# Designing a nanobody against an archaeal profilin

The nanobody covers a largely helical patch on profilin from a Thorarchaeota archaeon. A helix near the start of the target chain presents a tyrosine and a phenylalanine side by side, with nearby loops and part of a later helix completing the surface. All structures and binding effects described here are computed, and only experiments could confirm them.

Target sequence: MESAIDNAWKALYFNNSKFQAFAVSAGSKIIWQTSNWNLVNGIEEIDHSMRSGADISLDGTEYGTVIREKHRYAGTAPDGKGHLLMAQIVGDTWVIAWVEESAIPALALVDLEMAAIGLKGAV

Starting nanobody: QVQLQESGGGLVQAGGSLRLSCAASGRTDGIDGMGWFRQAPGKEREFVAAIEWIGGRLNYADSVKGRFTISRDNAKNTVYLQMNSLKPEDTAVYYCAAKETDERGKSTLYWGQGTQVTVSS

Residues are numbered sequentially along each chain, not by an antibody scheme. At the start, the nanobody's Phe37, Ala50, Ala97, Lys99 and Leu109 surround target Phe14, so both the framework and the binding loops (CDRs) take part. Every mutation is in the nanobody, and each trial is compared with the parent sequence, the best design so far.

Trial 1. Met34 to Glu and Asn59 to Leu give much lower predicted affinity. Before and after, position 34 in CDR1 only grazes target Phe14, and position 59 in CDR2 only grazes target Tyr13. The losses lie elsewhere: Phe37 no longer rests against target Ala11, nor Leu109 against target Asn15. Position 34 usually faces a nanobody's core, so a charge there may disturb the binding face.

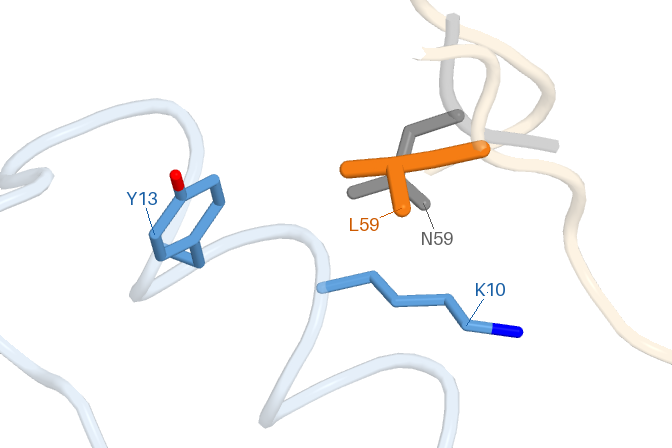
Asn59 to Leu beside target Lys10 and Tyr13, with the old side chain gray, the new one orange and target residues blue. Throughout, dashed lines are the polar contacts of just the one model drawn; a bond that most other predictions lack is treated as absent in the text.

Trial 2. With Asn59 to Arg and Leu109 to Phe, predicted affinity is far lower. In the parent sequence, Leu109 of CDR3 lies against target Phe14 and Asn15. The variant cannot be placed reliably on the target, so its contacts are unknown, but a rigid ring may fit poorly in the leucine's space.

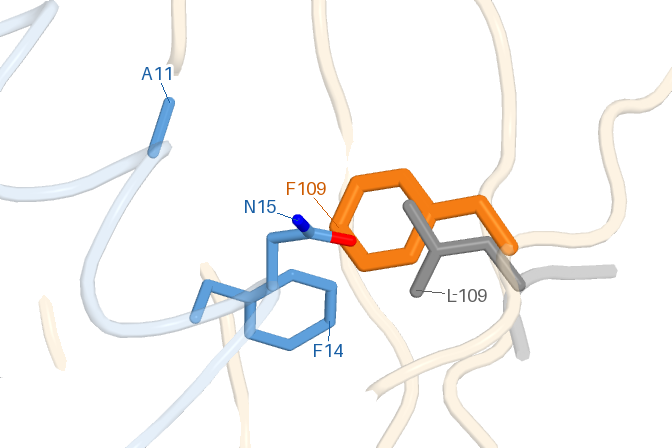
Leu109 to Phe, with target Ala11, Phe14 and Asn15.

Trial 3. Ala50 to Thr, Ser107 to Ile and Leu109 to Gly lower predicted affinity sharply. Ala50 and Leu109 both touch target Phe14 in the parent sequence, while Ser107 hydrogen bonds to the backbone of target Asn15. No dependable model of the new complex emerges. Adding bulk at one point around Phe14 and removing it at another plausibly spoils the fit.

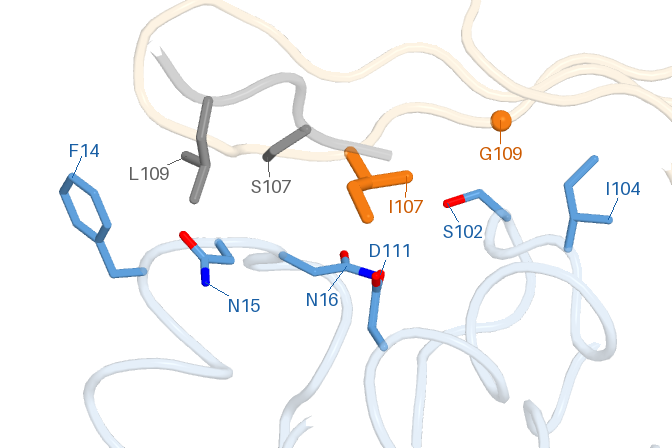
Ser107 to Ile and Leu109 to Gly, among target residues including Phe14, Asn15 and Asn16.

Trial 4. Asn59 to Phe and Ser107 to Gly yield higher predicted affinity, making this the parent sequence. Where the asparagine hardly reaches the target, Phe59 lies against its Lys10, Tyr13 and Phe14. Gly107 bonds to the target Asn15 backbone through its own backbone. New hydrogen bonds also link Glu52 to target Tyr13 and Lys99 to the target Phe14 backbone. Either mutation, or both, could be responsible.

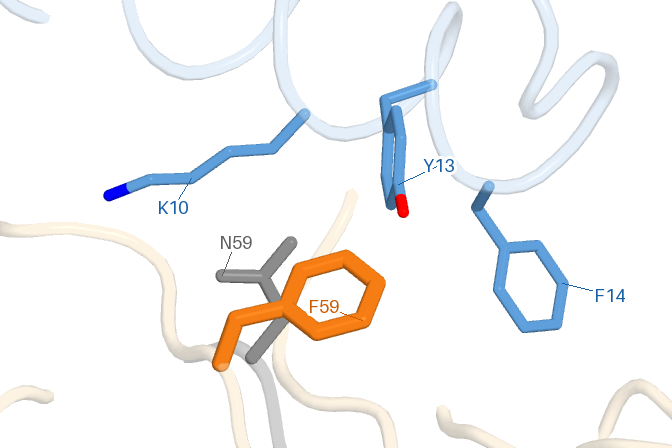
Asn59 to Phe, with target Lys10, Tyr13 and Phe14.

Trial 5. After Ala97 to Ile and Gly107 to Ala, both in CDR3, predicted affinity is much lower. The variant's binding position is uncertain, as is the fate of the bond from position 107 to target Asn15. Ala97 already touches target Phe14, so a larger, branched side chain may crowd that ring.

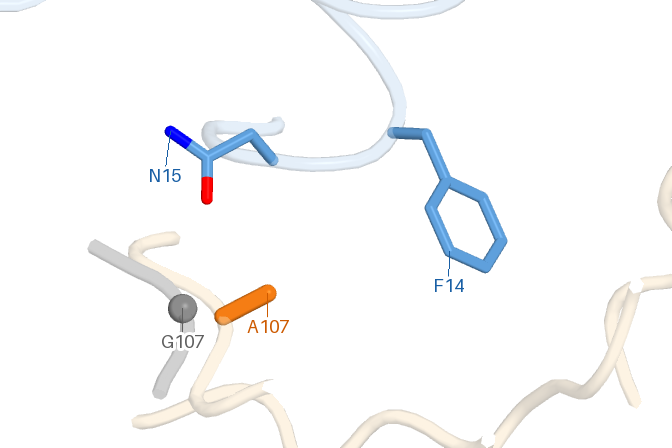
Gly107 to Ala, with target Phe14 and Asn15.

Trial 6. Glu52 to Tyr and Lys99 to Arg raise predicted affinity, and both are carried forward. In CDR2, Glu52 touches and hydrogen bonds to target Tyr13, whereas Tyr52 contacts both Tyr13 and Phe14 and bonds to the Phe14 backbone. Arg99 keeps the lysine's contacts with target Phe14 and adds hydrogen bonds to target Ser17 and the Tyr13 backbone. The new ring and arginine's extra hydrogen bond donors appear to outweigh two losses: Phe59's contact with target Phe14 and Asp62's salt bridge to target Lys10.

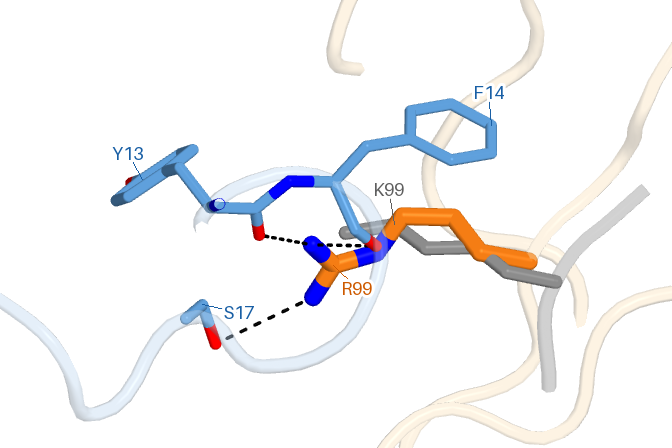
Lys99 to Arg, with target Tyr13, Phe14 and Ser17.

Trial 7. Combining Gly33 to Ala, Phe59 to Asn and Lys106 to Ile gives higher predicted affinity and a new parent sequence. Ala33 in CDR1 sets a methyl group against target Phe14, which glycine scarcely reaches. In CDR3, position 106 trades a salt bridge with target Asp111 for nonpolar contact with target Leu107. The restored Asn59 gives up packing against target Lys10 and Tyr13, but Arg57 now leans on that tyrosine, Phe37 meets target Ala11, and the Asp62 salt bridge returns. The ring at 59 thus seems dispensable here.

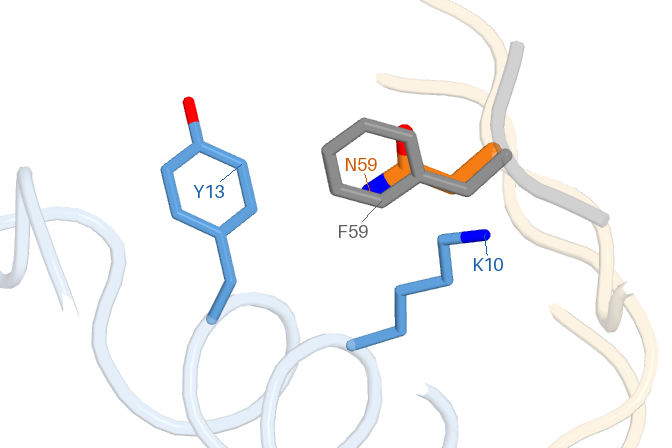
Phe59 to Asn, with target Lys10 and Tyr13.

Trial 8. Ala33 to Val, Arg57 to Thr and Asn59 to Leu leave predicted affinity far lower. The short Thr57 loses arginine's hydrogen bond and packing with target Tyr13, which Leu59 only brushes. Val33 still touches target Phe14, but Tyr52 and Arg99 stop packing there, and Tyr52 loses its hydrogen bond. Crowding by valine and a looser hold on Tyr13 may both contribute.

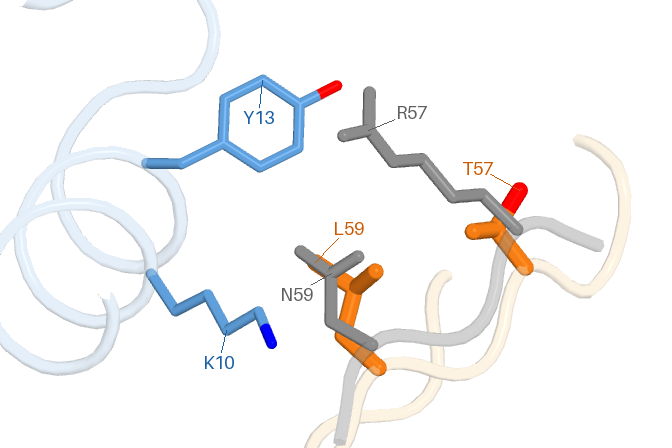
Asn59 to Leu and Arg57 to Thr, with target Lys10 and Tyr13.

Trial 9. With Asn59 to Gly and Gly107 to Pro, predicted affinity is about the same, so the parent sequence stays. Position 59 loses only glancing contacts. Pro107 rests against target Asn16, where glycine by now only skims Asn15, and nanobody Arg104 leaves target Ile104. These gains and losses may cancel.

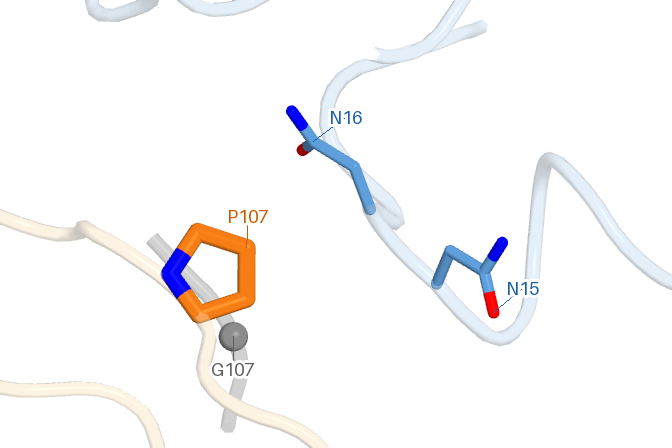
Gly107 to Pro, with target Asn15 and Asn16.

Trial 10. Leu58 to Thr, Glu103 to Ala and Arg104 to Tyr leave predicted affinity essentially unchanged and are not kept. Neither residue at 58 holds a contact, and Ala103 gains only a faint touch on target Lys18 and Ser102. Tyr104 lies against target Ile104 as the arginine does, suggesting that this contact needs no charge.

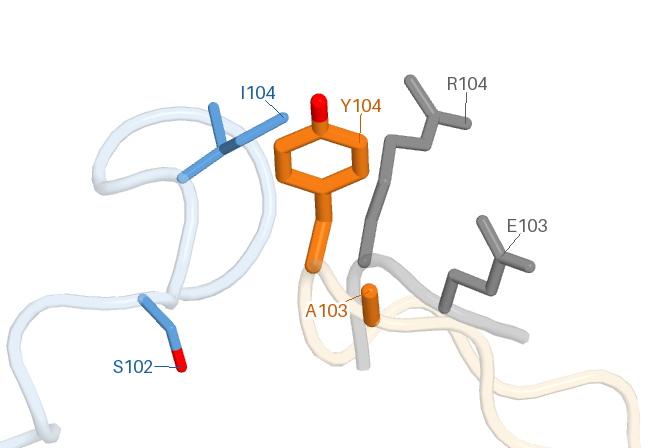
Arg104 to Tyr and Glu103 to Ala, with target Ser102 and Ile104.

Trial 11. Met34 to Pro, Tyr52 to Phe and Ile106 to Leu send predicted affinity much lower. The complex is too uncertain to show new contacts. Phenylalanine lacks the hydroxyl that Tyr52 offers the target Phe14 backbone, proline can distort a strand, and leucine may meet target Leu107 differently. Any of these could matter.

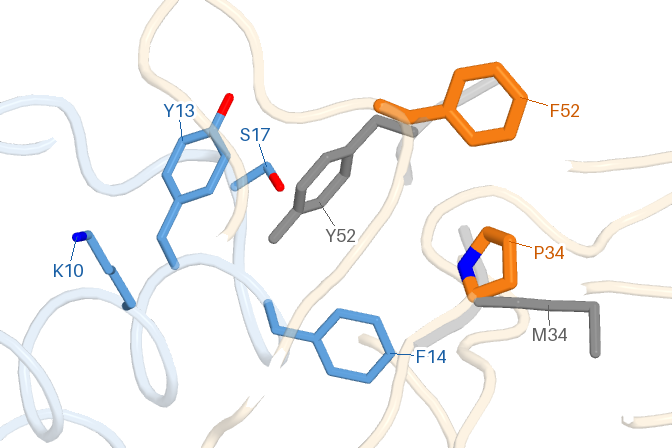
Tyr52 to Phe and Met34 to Pro, laid onto the parent's pose, with target Lys10, Tyr13, Phe14 and Ser17.

Trial 12. For Ala33 to Ser, Tyr52 to Ile and Leu109 to Glu, predicted affinity is far lower. All three original residues contact target Phe14, and the variant has no trustworthy placement. A hydroxyl and a negative charge are probably poor neighbors for that nonpolar ring, and isoleucine cannot supply the tyrosine's hydrogen bond.

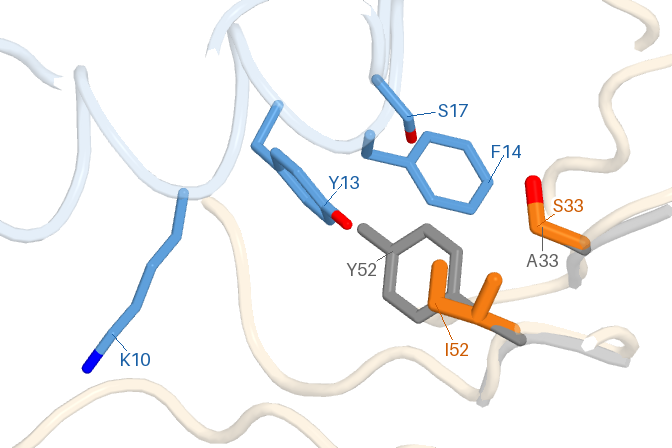
Tyr52 to Ile and Ala33 to Ser, laid onto the parent's pose, with target Lys10, Tyr13, Phe14 and Ser17.

Trial 13. Tyr52 to Ser and Gly105 to Lys lower predicted affinity greatly. The small serine loses the tyrosine's contacts with target Tyr13 and Phe14. The nanobody shifts, parting Arg99 from target Ser17 and Arg104 from target Ile104. Lys105 gains packing and a backbone-mediated hydrogen bond with target Lys18, apparently too little to compensate.

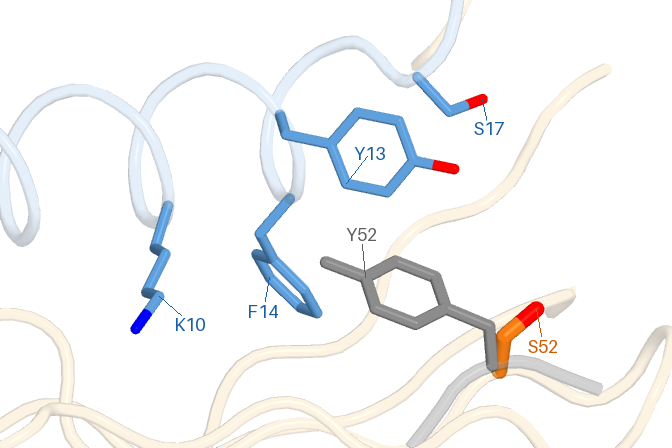
Tyr52 to Ser, with target Lys10, Tyr13, Phe14 and Ser17.

Trial 14. Pairing Tyr52 to Lys with Leu109 to Asn makes predicted affinity much lower. Lys52 merely skims target Tyr13, and Asn109 exchanges packing against target Phe14 for a hydrogen bond to target Asn15. Arg57 also lets go of target Tyr13, and Arg99 of target Ser17. The new polar contact seems a poor substitute for covering the two rings.

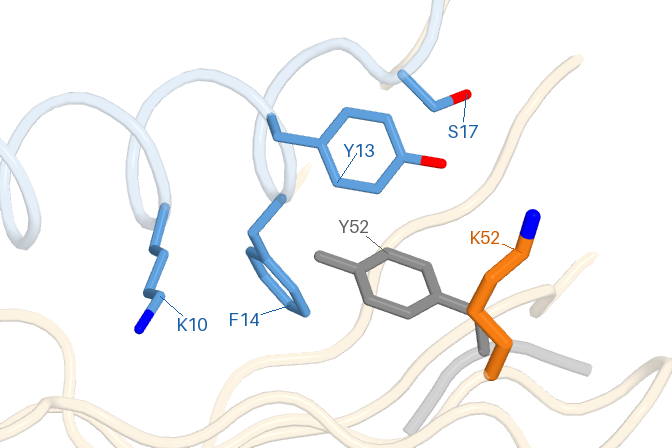
Tyr52 to Lys, with target Lys10, Tyr13, Phe14 and Ser17.

Trial 15. Tyr52 to Asp and Ile106 to Leu result in far lower predicted affinity. Short, charged Asp52 retains only a faint touch on target Tyr13. Leu106 loses steady contact with target Leu107, while the Arg99 bond to target Ser17 and the Arg104 contact with target Ile104 disappear. Both mutations may contribute.

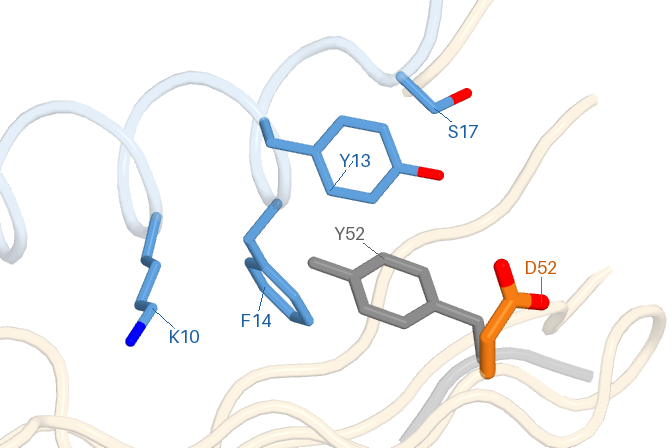
Tyr52 to Asp, with target Lys10, Tyr13, Phe14 and Ser17.

The best design comes from trial 7, with a confidently modelled interface and far higher predicted affinity than the start. It carries Gly33 to Ala, Glu52 to Tyr, Lys99 to Arg, Lys106 to Ile and Ser107 to Gly.

Final nanobody: QVQLQESGGGLVQAGGSLRLSCAASGRTDGIDAMGWFRQAPGKEREFVAAIYWIGGRLNYADSVKGRFTISRDNAKNTVYLQMNSLKPEDTAVYYCAARETDERGIGTLYWGQGTQVTVSS

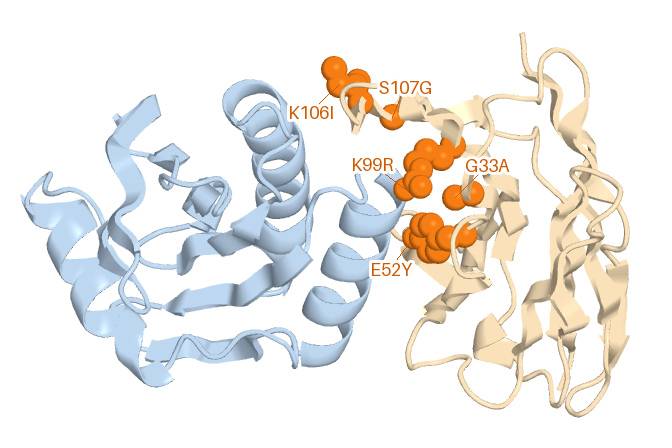
The final complex, with the target pale blue, the nanobody pale orange and side chains that differ from the start as orange spheres.

The predictions favor a binder that encloses target Phe14, using small side chains at 33, 50 and 97 and larger nonpolar ones in Phe37 and Leu109. They also favor residues that both pack and hydrogen bond: Tyr52 at target Tyr13 and Phe14, Arg57 at Tyr13, and Arg99 at Phe14 and Ser17. The framework's Phe47, Tyr60 and Asp62 hold target Lys10, and Ile106 adds nonpolar contact with target Leu107. Nanobody positions 58, 59, 103, 104 and 107 accept some variation. Since mutations always come in groups, individual preferences remain inferences, but the predictions argue against replacing Tyr52 or Leu109, putting a charge or proline at 34, or bringing extra bulk or negative charge into the pocket around target Phe14.